# Side-chain changes in a nanobody against an HPA2-related acetyltransferase

Target, from the histone acetyltransferase HPA2 and related acetyltransferases group: MEFRVAEYADFQSVAQLHAESWQTAYKGIMRQSYLDETVLEDKQLIWQTRLLNPPFSQHVLVAEEDGKLLGFICLFGNHNVDYGTIIDNLHVTPEAQRRGIAKQLIIQAVKWAEKFYPDNGVFLEVLADNANAIKFYEALGGNRELKQRMESPCGKYLDEYLYTWKRPAELSEGCNVLA

Starting nanobody: EVQLVESGGGLVQPGGSLRLSCAASGFTFSGLADYWVRQAPGKGLEWVATIRDASGSTYYVDSVKGRFTISRDNAKKSLYLQMNSLRAEDTAVYYCARDVSSSPSGNGGNMDFLYRGQGTLVTVSS

Predicted starting complex, target first:
């Protein structure tokens, strides 16, 4: 198992994993035609552009084993003046889940956030209907700050919760407790 | 509702120039980047050019470097692609697109918005 910074050549694998994660997690939540027909193309374009000469504030880590991508995490440092650094994405393949890869990706990403954005908080957004993600982040000590309504890529409006940690260290402590 | 409307396509001779425009409306969040993509007949989408919101830095696929220039006018909420020295291989439907970083995160994924309009056709032919 290797954790490394994503490179441009990774964009197709990251896009594939991201699209497949949405097809599973958002079944019944997003429009099925978007998940079946469009999401992969959208993720390919997004990750191609994000991994081409990324700014310093973008940090993307991949988990890889035997040349196969098992998961990734994406952060943008100092993304919000009130809440700090965003965890924009965290995805692990279904076959690699329950091996602690998501927590390891967070631990490694938090080291980056502690080094470069130590006075910022960390935050993320979770769809209100994504019960598994909600349980995961609450077990890591996340505080639910607010609920907001957003337009999704499929055209449906969805509710989301904002989860926060006041400092990166609080999130890494949550990962160590396994709560 | 976010809407993107492309315009400025048409028929042009090899070596000619066109300027594409993209009018944007309905933004609710700050984006990360705007870009142009294209789809040649019978082909998949190809990324062409990117401009980043914060830095204004521009990036291009190798086949258009030196010939195409992406630019943005924030006051008019408009994105442009200046295309010079056009070649037959540039024939495609051109779309503008926007990456909006208002996505959920965690094991449920996020909502990376990739909005595209209906596109504008560029045909390079003698």
């Amino acid at each position: 198992m290797e954790f490394r910074v994503a490179e441009y050549a990774d964009f197709q694998s990251v896009a594939q994993l991201h699209a497949e994660s949405w097809q599973t997690a958002y079944k019944g939540i997003m429009r099925q035609s978007y998940l079946d027909e469009t999401v992969l193309e959208d993720k390919q374009l997004i990750w191609q552009t994000r991994l081409l000469n990324p700014p310093f504030s973008q940090h993307v880590l991949v988990a890889e084993e035997d040349g196969k991508l098992l998961g990734f995490i994406c952060l943008f440092g100092n993304h919000n003046v009130d809440y700090g650094t965003i965890i924009d994405n965290l995805h692990v393949t279904p076959e690699a889940q329950r091996r602690g890869i998501a927590k390891q990706l967070i631990i490694q990403a938090v080291k980056w956030a502690e080094k470069f954005y130590p006075d910022n908080g960390v935050f993320l957004e979770v769809l209100a209907d994504n019960a598994n993600a909600i349980k995961f982040y609450e077990a890591l000590g996340g505080n639910r700050e607010l609920k907001q309504r957003m337009e999704s890529p499929c055209g449906k409006y969805l509710d989301e919760y904002l989860y926060t940690w006041k400092r990166p260290a609080e999130l890494s402590e949550g990962c160590n407790v396994l709560a | 509702e976010v809407q993107l409307v492309e315009s400025g396509g048409g028929l042009v001779q090899p070596g000619g120039s066109l300027r594409l425009s993209c009018a944007a409306s309905g933004f609710t969040f700050s984006g990360l980047a705007d870009y142009w993509v294209r789809q040649a007949p019978g082909k998949g989408l190809e990324w062409v050019a990117t401009i980043r919101d914060a830095s204004g830095s521009t990036y291009y696929v190798d086949s258009v470097k030196g010939r195409f220039t992406i630019s943005r006018d924030n006051a008019k909420k408009s994105l442009y692609l200046q295309m010079n020295s056009l070649r037959a291989e540039d024939t495609a439907v051109y779309y503008c697109a926007r990456d909006v970083s208002s996505s959920p995160s965690g094991n449920g994924g996020n909502m990376d918005f990739l909005y595209r309009g209906q596109g504008t056709l560029v045909t390079v032919s003698s």

The site included a target helix bearing acidic Glu41 and Asp42, hydrophobic Leu45 and Ile46, and basic Arg50. It extended to strand residues Phe76, Asp88 and Glu125 and a patch around Trp22 and Pro153.

All structures and binding effects here were inferred by computation, not observed. Numbering is sequential along each chain, and below, residues belong to the nanobody unless assigned to the target.

## 1. Ser102 to Asp, Asn110 to Arg

Ser102 grazed target Glu125, and Asn110 hydrogen-bonded to the backbone of target Asp88. The variant ranked lower. It had no reliable pose to explain why.

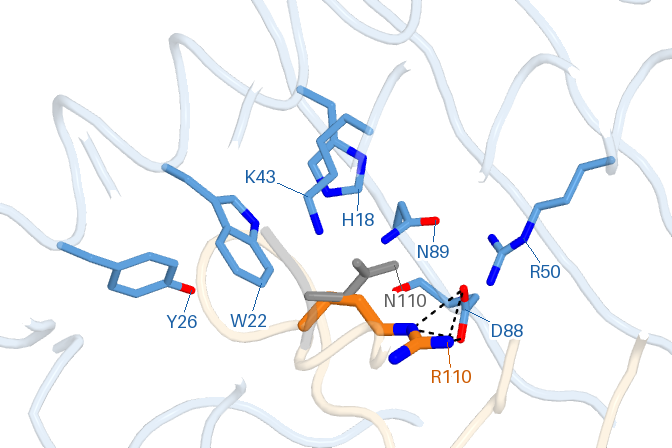
Asn110 (gray) to Arg (orange), with target residues including Arg50 and Asp88 in blue. Throughout, dashed lines are the polar contacts of just the one model drawn; the description keeps to bonds found in a majority of the models.

## 2. Ser103 to Val, Ser105 to Tyr

Ser103 brushed target Glu125 and Met150, while Ser105 had no lasting contact. The pair was predicted to be deleterious. An uncertain pose left the cause open.

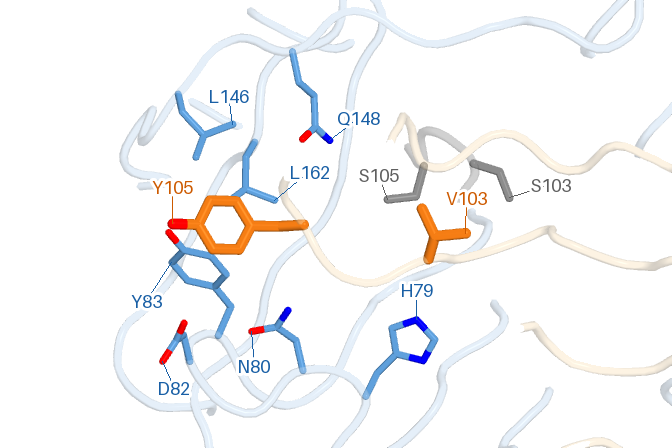
Ser103 to Val and Ser105 to Tyr, overlaid on the earlier pose near target Asn80 and Gln148.

## 3. Pro104 to Met, Asn110 to Ser

Pro104 lightly touched target Glu125, and Asn110 bonded to target Asp88's backbone. The modelled interaction got stronger, making this the working design. Ser110 rested against target Asp88 and hydrogen-bonded to target Glu125 through both backbone and side chain, while Met104 stayed peripheral. A small hydroxyl plausibly suited this acidic spot, though neither change was tested alone.

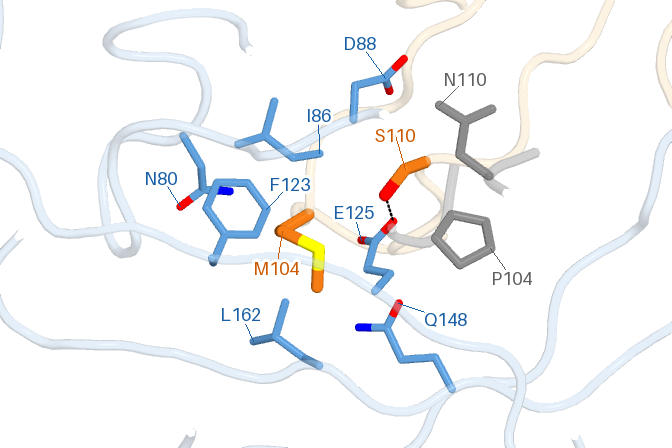
Pro104 to Met and Asn110 to Ser near target Asp88 and Glu125, with the old binder overlaid on the new pose.

## 4. Ser101 to Asn, Asp112 to Trp

Ser101 contacted target Phe76 and Asp88; Asp112 formed salt bridges with target Lys43 and Arg50. The variant ranked far below the working design. It could not be placed reliably, but tryptophan may have been too bulky for that polar pocket.

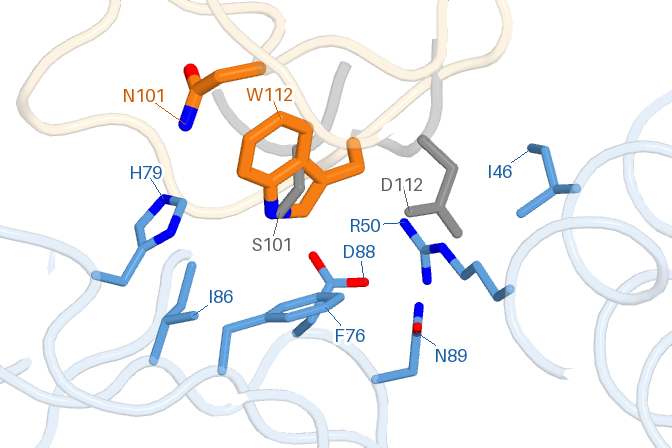
Ser101 to Asn and Asp112 to Trp near target Arg50, Phe76 and Asp88.

## 5. Tyr35 to Ile, Ser101 to Asp

Tyr35 hydrogen-bonded to target Thr49, and Ser101 to target Asp88. The pair was predicted to be neutral and was not kept. Ile35 still lay against target Thr49, and Asp101 bonded to target His79, perhaps offsetting the lost bonds.

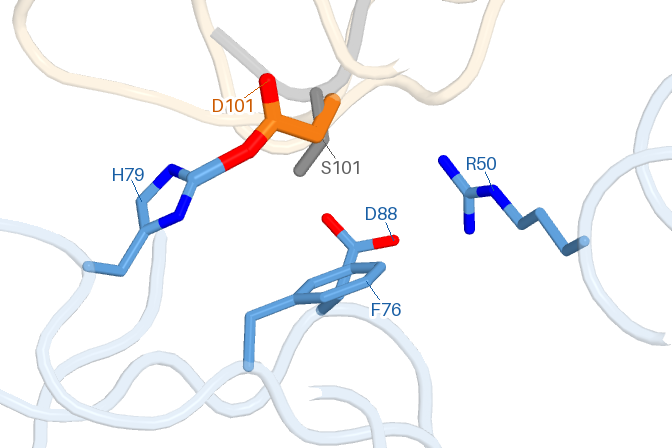
Ser101 to Asp near target His79 and Asp88.

## 6. Arg52 to Thr, Gly108 to Arg

Arg52 hydrogen-bonded to the target backbone at Thr49, Leu52 and Asn53; Gly108 skimmed target Glu125 and Glu160. The modelled interaction got much weaker. No dependable pose emerged, though threonine probably lacked the reach for those bonds.

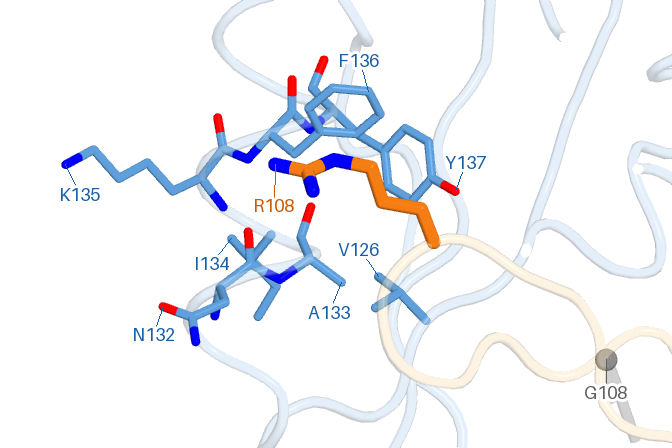
Gly108 to Arg, overlaid on the earlier pose near target Asn132 and Phe136.

## 7. Ser101 to Tyr, Met104 to Val

Ser101 met target Phe76 and Asp88, while Met104 grazed target Asn80 and Glu125. This variant ranked far lower. Its pose was unresolved, so neither change could be singled out.

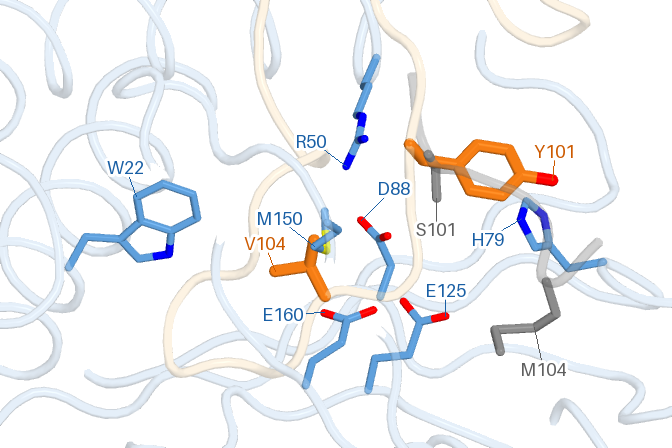
Ser101 to Tyr and Met104 to Val, overlaid on the earlier pose near target Asp88 and Glu125.

## 8. Arg52 to Ile

Arg52, which bonded to the backbone at the target helix's end, now changed alone. The change was predicted to be deleterious. The pose was uncertain, but isoleucine's side chain cannot donate hydrogen bonds. As with threonine, losing a long donor was the likely cost.

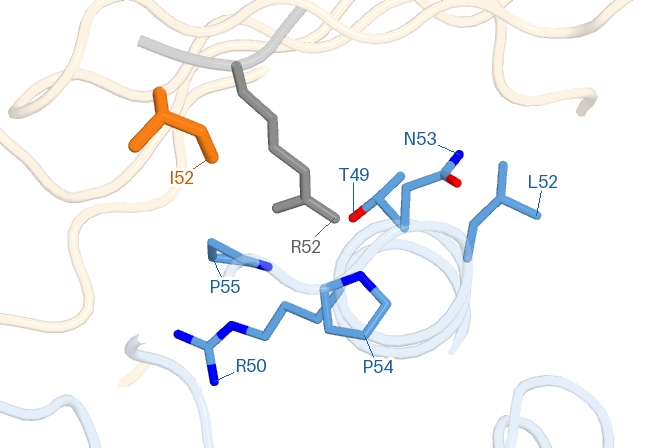
Arg52 to Ile near target Thr49, Leu52 and Asn53.

## 9. Leu32 to Tyr, Asp112 to Ser

Leu32 leaned on target Phe76. Asp112 paired with target Lys43 and Arg50 but sat near the like charge of target Asp88. The variant ranked far higher and became the working design.

Tyr32 spread across target Arg50, Pro55, Gln58 and Phe76, hydrogen-bonding to that glutamine and the arginine's backbone. Ser112 bonded to target Lys43, Arg50, Asp88 and Asn89. Broader packing and relief of charge repulsion may both have helped, since a neutral hydroxyl can partner acids and bases alike.

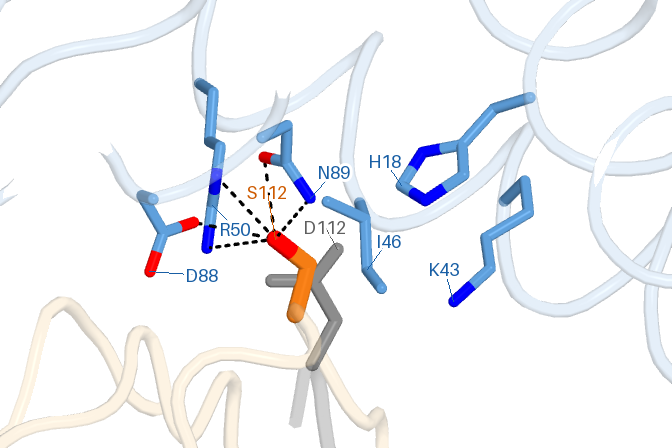
Asp112 to Ser among target Lys43, Arg50, Asp88 and Asn89.

## 10. Ser102 to Ala, Gly109 to Tyr

Both residues lightly touched target Glu125. The modelled interaction weakened. Tyr109 lay against target Glu125 and Gln148, but the pose moved, Ala102 made no steady contact, and Tyr32 loosened. Accommodating the ring may have displaced the nanobody.

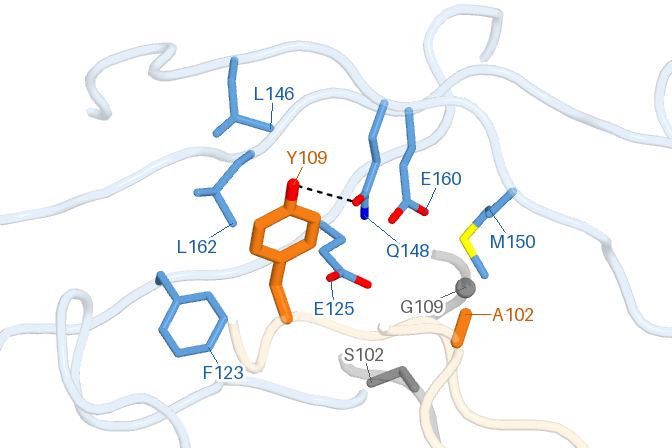
Ser102 to Ala and Gly109 to Tyr near target Glu125 and Gln148, with the old binder overlaid on the new pose.

## 11. Asp99 to Glu

Asp99 touched target Ile46 and formed a salt bridge with target Arg50. The variant ranked lower. Glu99 kept both contacts, but Tyr32 lost its packing against target Pro55, suggesting that the extra length disturbed the neighboring fit.

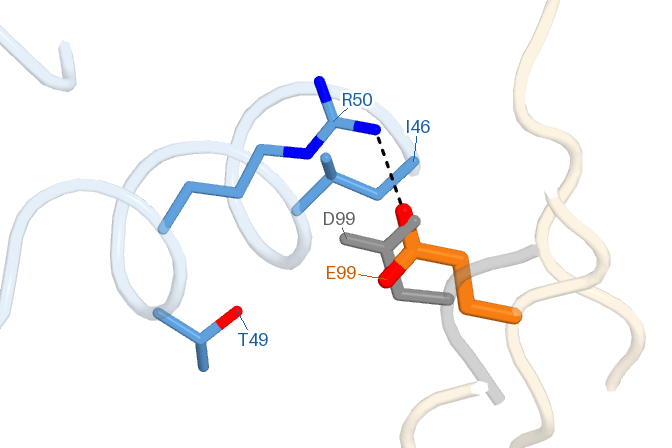
Asp99 to Glu near target Ile46 and Arg50.

## 12. Ser102 to Glu

Ser102 brushed target His79, Ile86, Asp88 and Glu125. The change was predicted to be strongly deleterious. Glu102 only grazed target His79, possibly because the nearby acids repelled it.

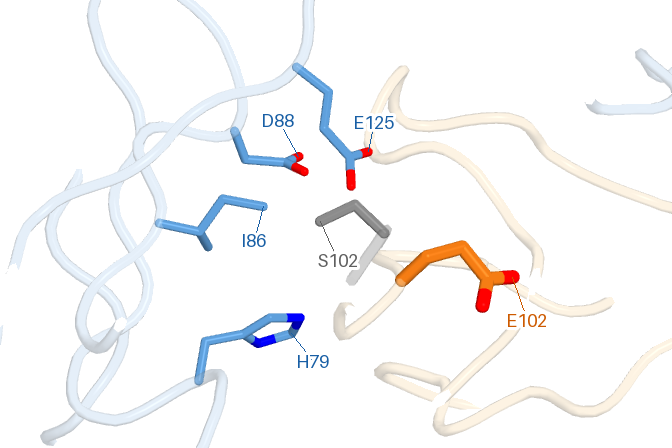
Ser102 to Glu near target His79, Asp88 and Glu125.

## 13. Tyr35 to His

Tyr35 rested on target Thr49. The modelled interaction got weaker. His35 kept that contact, but the pose moved and Tyr32 left target Arg50. Since isoleucine was tolerated in variant 5, hydrophobic surface may have mattered more here than a ring.

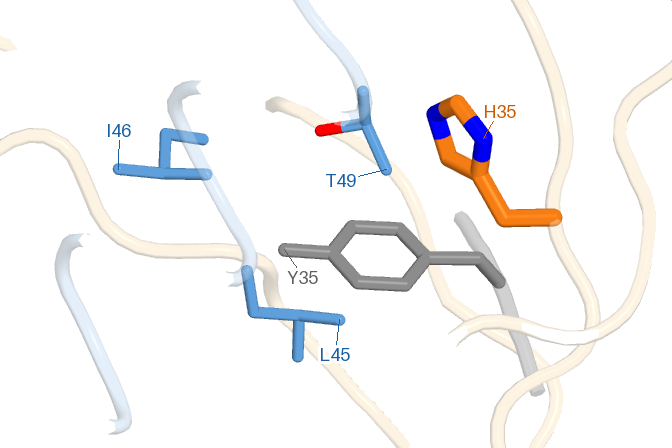
Tyr35 to His near target Leu45 and Thr49.

## 14. Tyr115 to Leu

Tyr115 hydrogen-bonded to target Glu151's backbone and lay against target Pro153. The variant ranked much lower. Leu115 made no lasting contact, probably because it lacked both the reach and the hydroxyl.

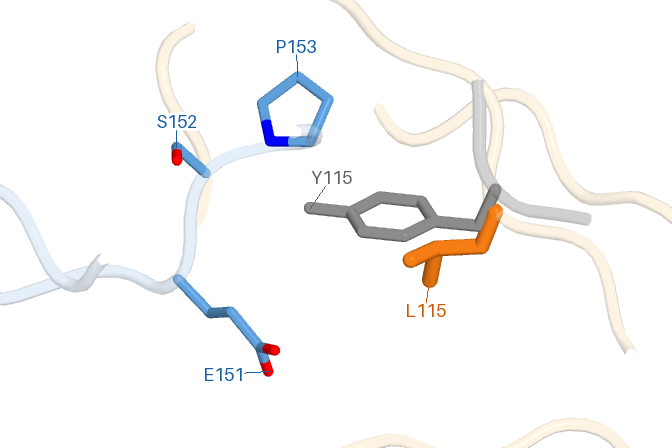
Tyr115 to Leu near target Glu151 and Pro153.

## 15. Ser101 to Gly, Met111 to Leu

Ser101 touched target Phe76; Met111 nestled among target Trp22, Tyr26, Met30 and Leu127. The pair was predicted to be strongly deleterious. In an altered pose, Gly101 made only glancing contacts, and Leu111 traded its first three partners for target Ser152, Pro153 and Glu160. Branched leucine may have fitted less well than flexible methionine, though its effect was not isolated.

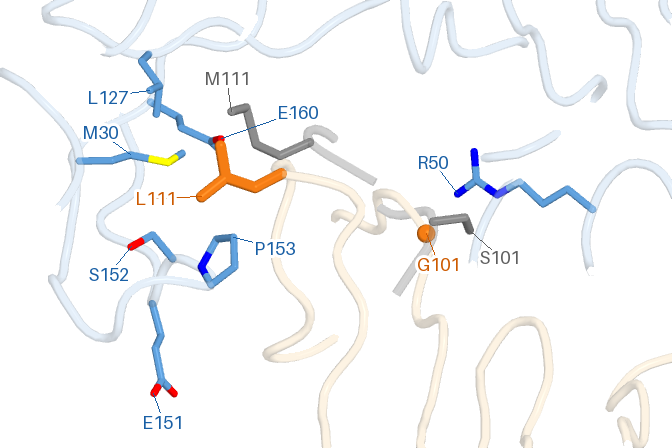
Ser101 to Gly and Met111 to Leu near target Arg50, Leu127 and Pro153.

## 16. Ser101 to Arg, Gly109 to Lys

Ser101 lay against target Phe76, and Gly109 skimmed target Glu125. The variant ranked lower. Arg101 reached target His79 and Lys109 formed a salt bridge with target Glu151, but the nanobody moved and Ser112 lost its bond to target Asn89. The rearrangement apparently cost more than the new contacts supplied.

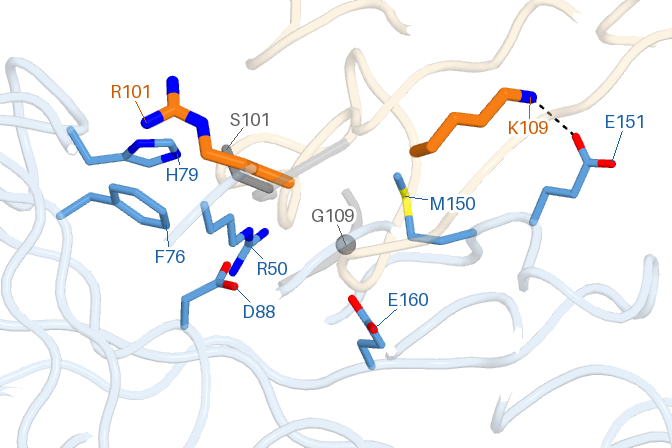
Ser101 to Arg and Gly109 to Lys near target His79 and Glu151.

## 17. Leu114 to Tyr

Leu114 sat against target Asp42, Leu45 and Ile46. The modelled interaction became far weaker. Tyr114 kept those partners, yet Tyr32 lost target Arg50 and Pro55. The larger ring may have changed how the nanobody sat along the helix.

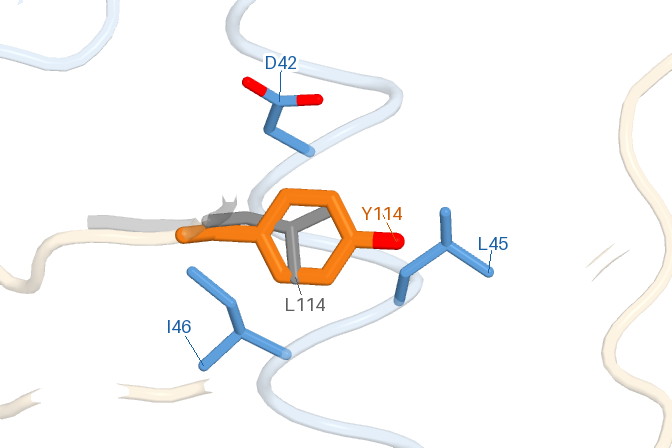
Leu114 to Tyr near target Asp42, Leu45 and Ile46.

## 18. Phe113 to Gly

Phe113 contacted target Trp22, Met30, Met150, Ser152 and Pro153. The change was predicted to be strongly beneficial and was kept. Gly113 made little contact, but the pose shifted, and the backbones of Gly109 and Met111 hydrogen-bonded to that of target Glu151. Removing the ring probably let the loop settle against this strand. Tyr32's bond to target Arg50's backbone disappeared, as in several lower-ranked variants, so that loss alone was unlikely to explain their ranks.

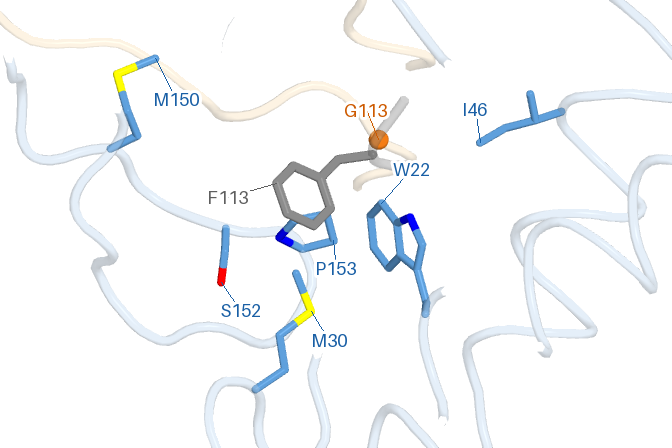
Phe113 to Gly near target Trp22, Met150 and Pro153.

## What the predictions favored

Variant 18 ranked highest, far above the start, carrying Tyr32, Met104, Ser110, Ser112 and Gly113: EVQLVESGGGLVQPGGSLRLSCAASGFTFSGYADYWVRQAPGKGLEWVATIRDASGSTYYVDSVKGRFTISRDNAKKSLYLQMNSLRAEDTAVYYCARDVSSSMSGNGGSMSGLYRGQGTLVTVSS

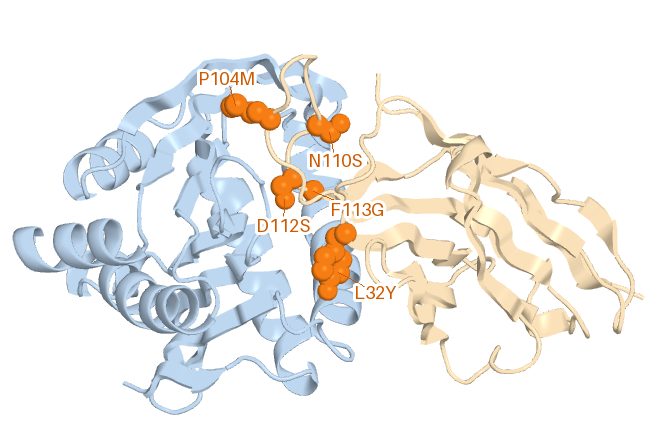
The final complex, with the target pale blue, the nanobody pale orange and changed side chains as orange spheres.

Along the target helix, the predictions favored a long hydrogen-bond donor at nanobody position 52, a short acid at 99, leucine at 114 and hydrophobic surface at 35. Arg116, never varied, paired with target Glu41 and Asp42. Tyrosine suited 115 and, within a paired change, 32, supplying both packing and a hydrogen bond.

Near target Asp88 and Glu125, they favored small hydroxyls at 110 and 112, each introduced alongside another change. Glycine at 113 accompanied backbone pairing with target Glu151, while Met111 lay against target Trp22 and Met30, and Met104 against target Leu146 and Met150. They disfavored an acid at 102, aromatic bulk at 113 or 114 and, less certainly, large side chains at 108 and 109.